Reading a minibinder interface on a Rhizobium tail terminator

The starting design is a helical minibinder of 64 residues that lays its first two helices across the strands and neighbouring loops of its target, the tail terminator from Rhizobium. All structures and changes in binding described here are computed predictions, with no measurement to confirm them.

Target sequence: MATFSDAVNAIEARLRDNWSATPIAFENDNEPETAGPDGKRKPWVLCEVVTTRSAIKSVGRPGNHITVTNGIVALTLFVPRGGGKTGREQARILADDLADIFRTVRFHQVEPGVYVQTWTPEIGPGNHAKSENPSGSWWAMSIMTPFEFYHRA

Starting design: MSERERERRGEGILEALLIYLDRRPNASPEEIESVFEMFRRWFRRDGASEAERRALRAMRERLR

Here is the predicted structure of the unmutated complex.
Amino acid sequence: MATFSDAVNAIEARLRDNWSATPIAFENDNEPETAGPDGKRKPWVLCEVVTTRSAIKSVGRPGNHITVTNGIVALTLFVPRGGGKTGREQARILADDLADIFRTVRFHQVEPGVYVQTWTPEIGPGNHAKSENPSGSWWAMSIMTPFEFYHRA
Amino acid sequence: MSERERERRGEGILEALLIYLDRRPNASPEEIESVFEMFRRWFRRDGASEAERRALRAMRERLR
Repeated sequence: MATFSDAVNAIEARLRDNWSATPIAFENDNEPETAGPDGKRKPWVLCEVVTTRSAIKSVGRPGNHITVTNGIVALTLFVPRGGGKTGREQARILADDLADIFRTVRFHQVEPGVYVQTWTPEIGPGNHAKSENPSGSWWAMSIMTPFEFYHRA
Repeated sequence: MSERERERRGEGILEALLIYLDRRPNASPEEIESVFEMFRRWFRRDGASEAERRALRAMRERLR
């Protein structure tokens, strides 16, 4: 049965395959090393996939049953704090590009009736991401995209 | 899309959002409000049902 693992893997693969502008951390990853020899840190993205524990069935065509699992692709773009207007503008460009990866797309079509469908992404205002690490202060933007995973049960 | 399908979709997205927020017990009020604002815009854009609007209000009560 296609379940949580299948949807998460497909979403993570899509991000990995379409995003090369920054390092990506997935759930349970360490924060990427972003500082170079000059001490300047680079942007990075955290990808979290949240799914419901229950699946919602819909009536399919005669002889078929379709199960729908809902979720949210929660991307967090971290940029070095203190970049001012220029830094905010650069972060918004990256956020727009991230949102486009998941903007109302259908993928993971492994058989009829099995696929992931995403909806319109929402980009939040930037927030300070606090860190106890002196070198770890970030400005963060959230990009959140609802999705549905259609599968047979 | 039928009204029943819209309600089902809205309920599923709200459930996922509550799970997301439950993972962040130490989120600042600003972080929580940002997530809530994104969700509100999503619902407004897609034409939220009365059931979805009630769920949104209930979610705010739970996050206080």

On the binder's first helix, A16 lies against target G71 and I72, while Y20 covers target V50, A74 and M144. From the second helix, M38 and W42 reach the target's loop around E122 and the strand bearing M144 and P146. Binder arginines add salt bridges to target E27, E48 and E122. Each variant is made from, and compared with, the best design so far, called the parent sequence.

R8E, in the first helix, leaves the design about as likely to bind, by the model. The arginine rests against target I56, whereas the glutamate forms a salt bridge with target K57. The exchange appears even, and the parent sequence keeps R8.

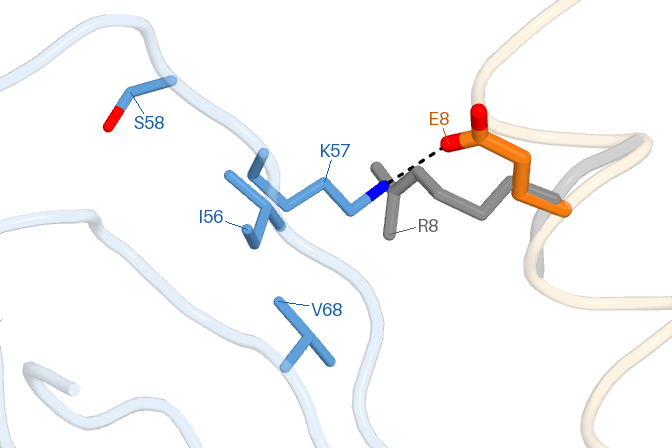
R8E near target I56 and K57, with the old side chain gray, the new one orange and target residues blue. Only one of the repeated predictions is pictured each time, with dashes for its possible hydrogen bonds; the description keeps to bonds found in a majority of the models.

With R9M and M38L together, the model finds binding less likely. Binder position 9 still touches target W119, and position 38 still meets target E122, I123, G124 and M144, but binder R41 loses its salt bridge to E122. Branched leucine may fit this loop less comfortably than flexible methionine, though either mutation could be responsible. Neither is kept.

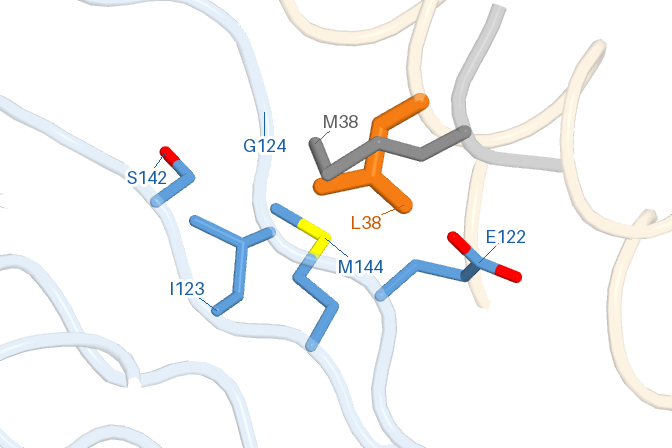
M38L beside target E122, I123, G124 and M144.

The Y20Q variant is far less likely to bind, by the model, and is discarded. Tyrosine spans target V50, A74 and M144, while with glutamine the binder cannot be placed reliably. A smaller, polar side chain is probably a poor substitute for a broad ring on this hydrophobic patch.

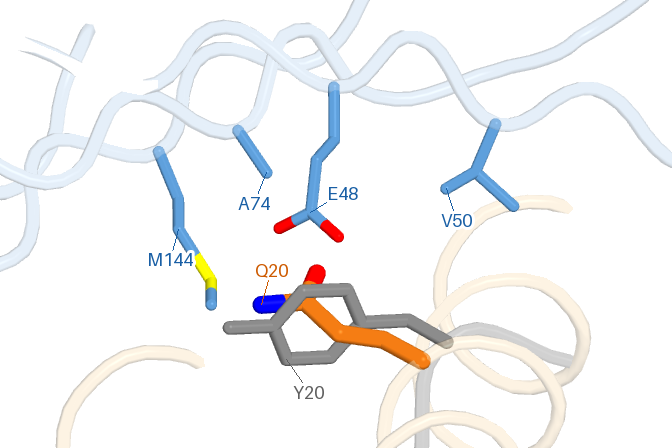
Y20Q with target V50, A74 and M144.

Combining S34N in the second helix with E52S in the third makes predicted binding far more likely. Binder position 34 touches target P125 before and after, and binder position 52 has no lasting target contact in either form. Elsewhere, binder F39 gains target I72 and M144, while binder R8 and L17 leave target I56 and I72, respectively. The second helix may sit better, but neither mutation can be credited alone. Both enter the parent sequence.

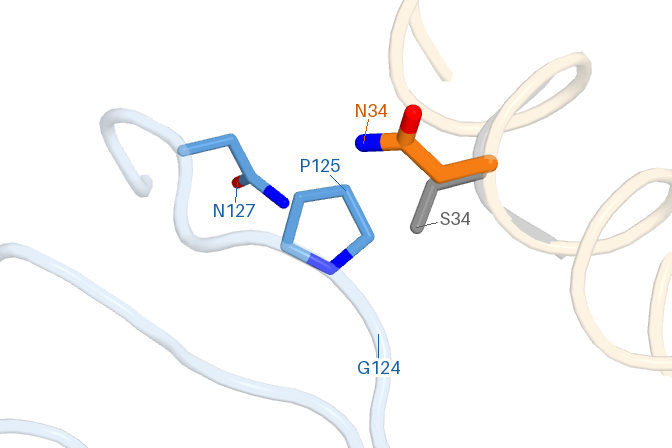
S34N near target G124, P125 and N127.

A16L, in the first helix, is far less likely to bind than this new parent, according to the model. Alanine fits against target G71 and I72, whereas leucine keeps G71 and spreads to target V50, T51 and T52. Along the same helix, binder R9, I13 and I19 come away from target W119, P146 and T52, respectively. The extra bulk seems to prop the helix off the surface, and A16 stays.

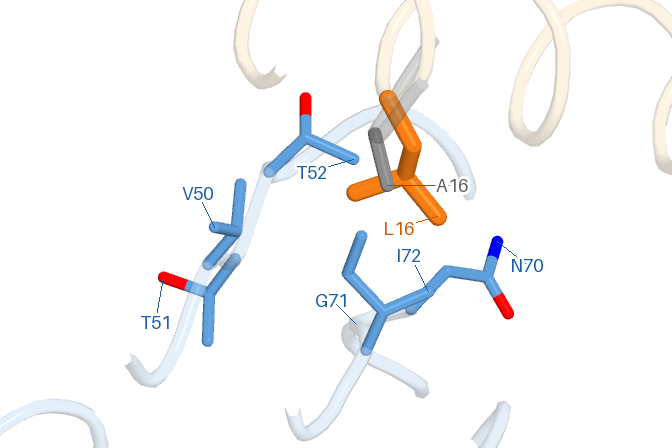
A16L among target V50, T51, T52, G71 and I72.

Pairing R8E with W42F lowers the modelled likelihood of binding, so both are dropped. Binder E8 again pairs with target K57. Phenylalanine at 42 keeps target W119 and P146 and has a backbone hydrogen bond with target E122, but it lacks the ring NH that tryptophan offers to the backbone of target T120. Since R8E alone is neutral on the starting design, W42F is the likelier cause.

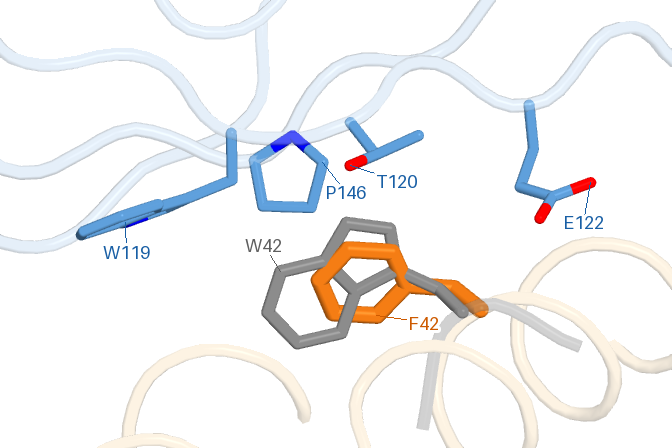
W42F beside target W119, T120, E122 and P146.

E30Y and E31G, in the second helix, give a variant that the model finds far less likely to bind. The glutamates only graze the target loop from G126 to H128, and their replacements make no consistent contact, so the interface does not explain the drop. Glycine may destabilize the helix, or the lost charges may matter. The parent sequence is unchanged.

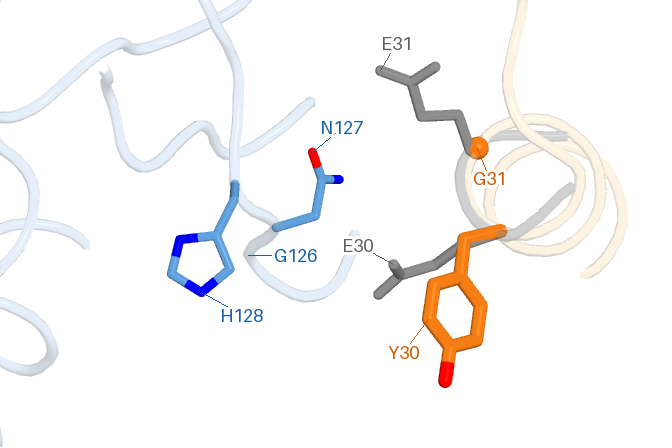
E30Y and E31G near target G126, N127 and H128.

By the model, I13L makes binding less likely. Either side chain reaches target P146, but binder A16 loses target G71, and binder V35 and F39 lose target M144. Moving the branch point of a side chain, even at constant size, apparently disturbs the fit of both helices. I13 is retained.

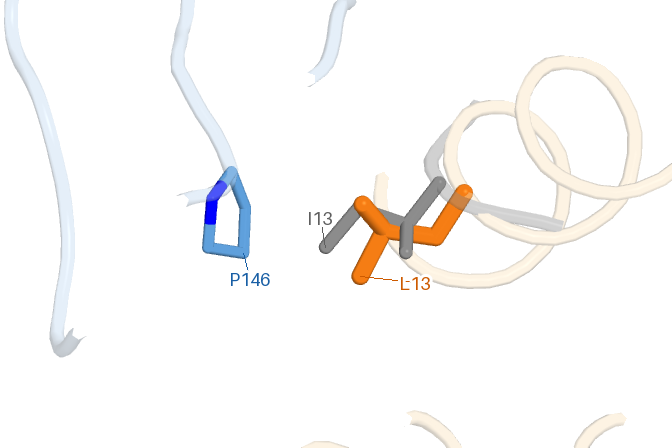
I13L against target P146.

A variant carrying E15Y and M38K is predicted to be far less likely to bind and is set aside. Binder position 15 stays on target T52. Lysine at 38 hydrogen bonds to target S142 but gives up target I123 and G124, and binder W42 loses both target E122 and its hydrogen bond to target T120. Placing a charge in methionine's largely nonpolar site is a plausible cost, although E15Y may contribute.

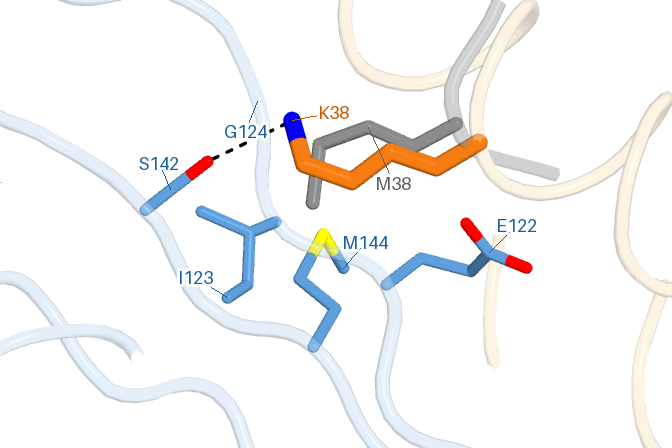
M38K with target E122, I123, G124, S142 and M144.

I19V with R23M, both in the first helix, leaves the design less likely to bind in the model. The shorter valine holds target V50 but no longer reaches target T52. Methionine also settles on V50, giving up the arginine's salt bridge to target E27. Either loss could matter, and neither mutation is carried forward.

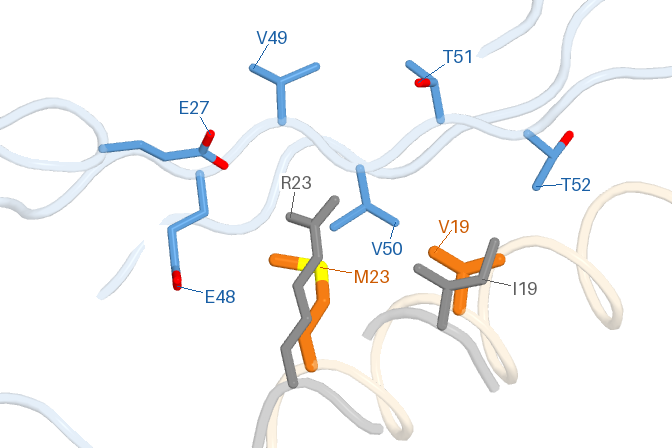
I19V and R23M near target E27, V50 and T52.

When E30M and R41E are made together, predicted binding becomes less likely. Binder position 30 has little contact to lose. R41, however, forms a salt bridge with target E122 and a hydrogen bond to the backbone of target I123, while glutamate merely lies against E122. Repulsion between like charges is a reasonable suspect, though it is not tested alone. The parent sequence stands.

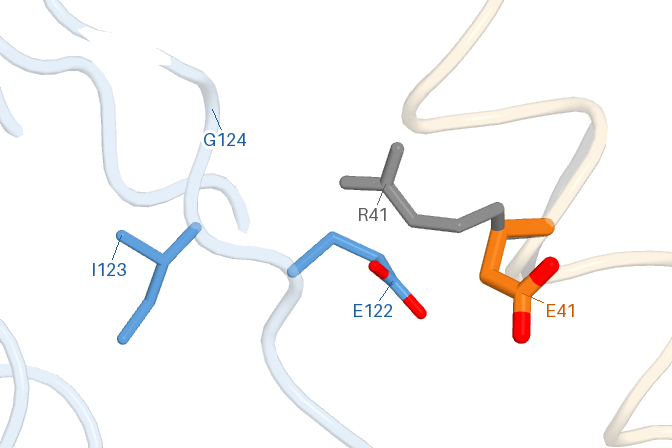
R41E beside target E122, I123 and G124.

R24H, in the loop after the first helix, is more likely to bind, by the model. The arginine's salt bridge to target E48 becomes a hydrogen bond from histidine. A compact polar ring may fit here more easily, but the contacts alone do not explain the gain. H24 joins the parent sequence.

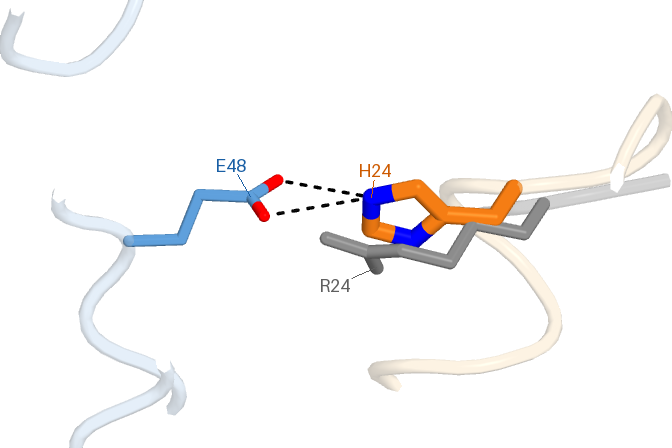
R24H next to target E48.

On this updated parent, A16L makes binding far less likely in the model. Leucine trades target I72 for target V50, T51, T52 and N70, while binder I13 loses target P146 and binder Y20 loses V50. One residue seems to gain contact at its neighbours' expense, and alanine remains.

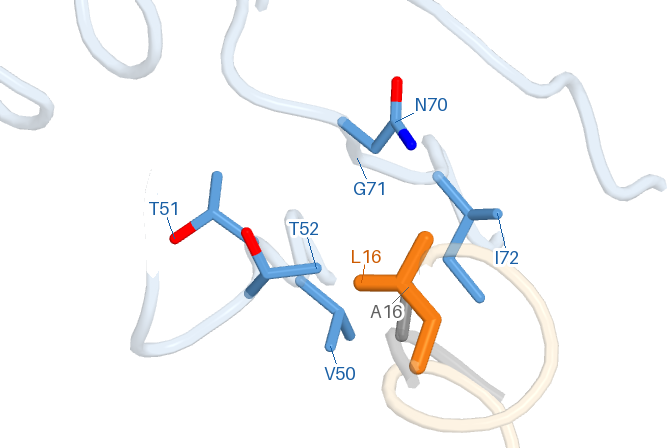
A16L with target V50, T52, N70, G71 and I72.

The model rates E31P plus R45V, both in the second helix, as far less likely to bind. Position 31 goes from brushing target N127, A129 and K130 to resting on target G124, P125 and S142. Valine at 45 loses the arginine's contacts with target T120 and E122. The binder shifts, taking its N34 off P125 and its M38 off target I123 and G124. Proline, which lacks a backbone NH, may distort the helix, but its effect is not isolated. Both mutations are dropped.

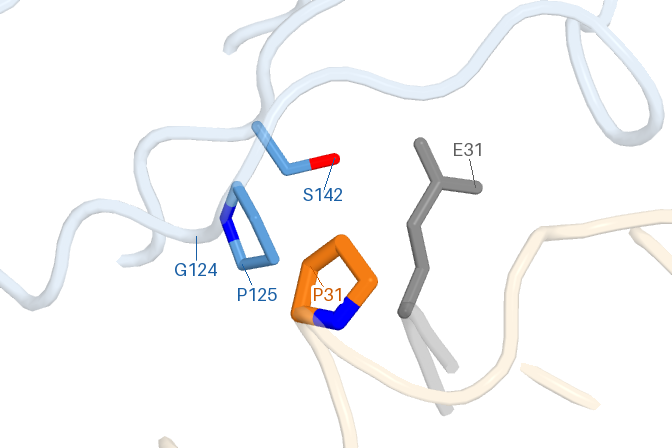
E31P near target G124, P125 and S142, with the old binder laid onto the new pose.

N34G reduces the predicted likelihood of binding. Asparagine sits against target P125, which glycine hardly reaches, and a new contact between binder E31 and target A129 evidently does not compensate. Lost surface contact and a more flexible helix could both contribute. N34 is kept.

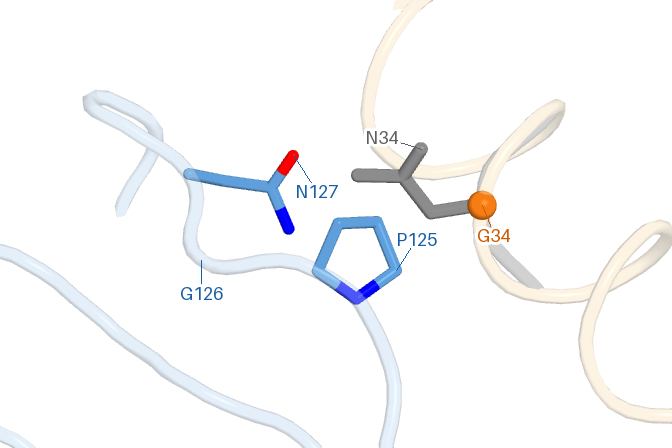
N34G beside target P125, G126 and N127.

With H24K, the design is about as likely to bind as its parent, by the model. Lysine makes a salt bridge to target E48 in place of histidine's hydrogen bond. Arginine also forms that bridge yet fares less well than histidine, so the type of bond cannot by itself explain this position. H24 stays.

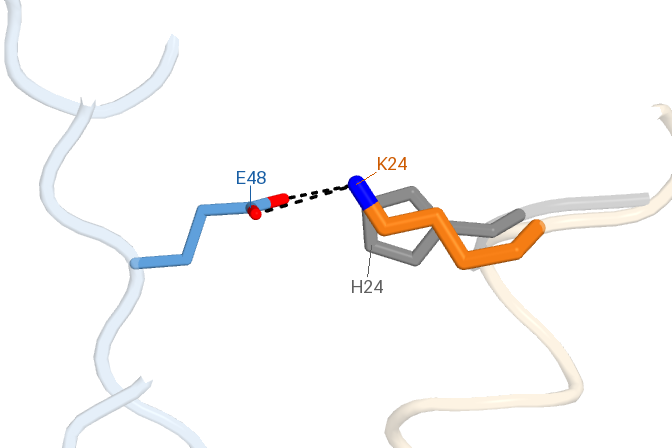
H24K next to target E48.

Together, A16L and W42M are predicted to make binding far less likely, and neither is adopted. Leucine again extends to target V50, T51, T52 and N70, with binder I13 and Y20 losing target P146 and V50, respectively. Methionine at 42 finds target I72 and M144 but gives up target W119 and T120, including the hydrogen bond. Since A16L alone causes a large drop, the effect of W42M cannot be separated.

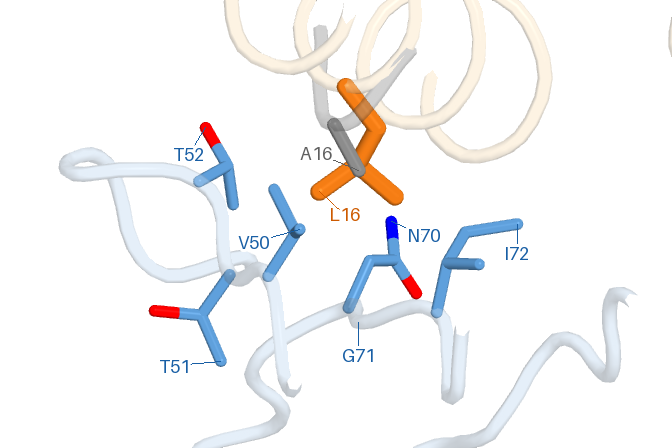
A16L amid target V50, T51, T52, N70 and I72.

R45N, in the second helix, makes little difference to how likely the design is to bind in the model. Arginine touches target T120 and pairs with target E122, whereas asparagine only skims E122, and binder I19 also loses target T52. This salt bridge seems dispensable, perhaps because binder R41 engages the same glutamate. The parent sequence keeps R45.

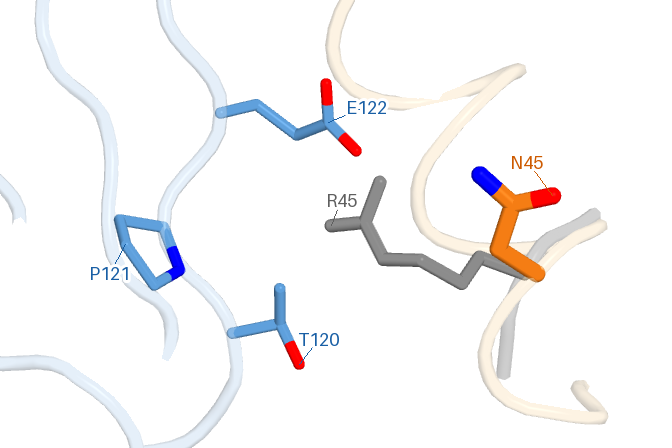
R45N near target T120, P121 and E122.

The variant with I13L and A16L is far less likely to bind, by the model, and is not kept. L13 scarcely reaches target P146, and L16 again spreads toward target V50. Binder Y20 loses target V50 and A74, and binder M38 loses target I123. Each mutation is unfavorable alone, and neither appears to make room for the other.

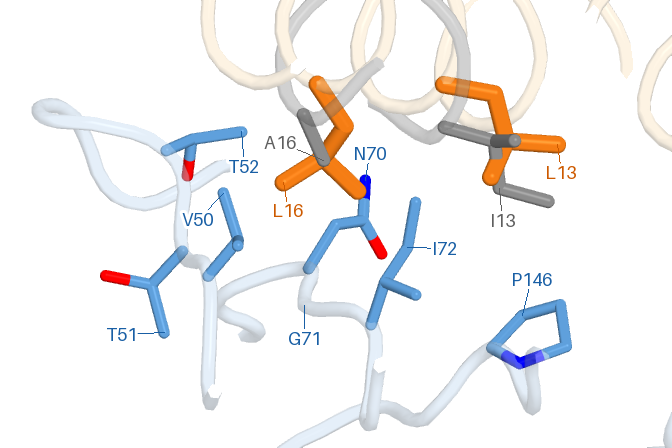
I13L and A16L with target V50, G71, I72 and P146.

The best design overall carries S34N, E52S and R24H. By the model, it is far more likely to bind than the starting design, and its interface is predicted with confidence.

Final design: MSERERERRGEGILEALLIYLDRHPNASPEEIENVFEMFRRWFRRDGASEASRRALRAMRERLR

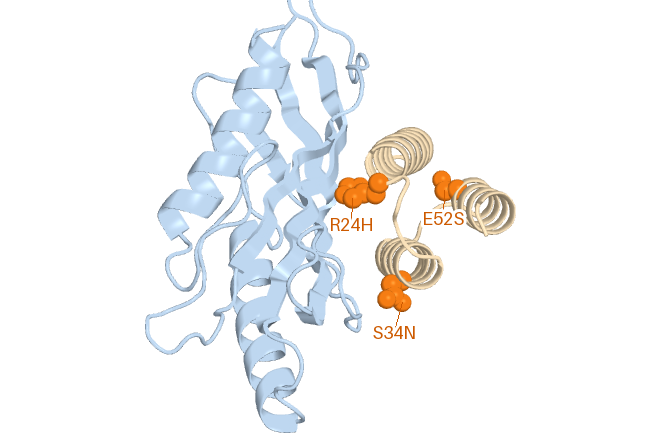
The final complex, with the target pale blue, the binder pale orange and side chains that differ from the start as orange spheres.

Against this target, the predictions favor two helices fitted closely over the hydrophobic surface formed by target V50, I72, A74, M144 and P146. On the binder's first helix, that means a small alanine at 16, isoleucine rather than leucine at 13, and an aromatic tyrosine at 20. On the second, V35 and F39 supply nonpolar contact, flexible M38 follows the target loop, and W42 combines a broad ring with a hydrogen bond to target T120. Support for M38 and W42 comes only from paired mutations, as it does for I19 and for R23 and R41, which face target E27 and E122.

At the polar margins, the predictions favor histidine or lysine at binder position 24, opposite target E48, and asparagine at 34, against target P125, whose gain comes jointly with E52S. Binder positions 8 and 45 tolerate glutamate and asparagine, respectively. The clearest things to avoid are added bulk at 16 and loss of the ring at 20, followed more tentatively by a positive charge at 38, a negative charge at 41, and glycine or proline in the second helix.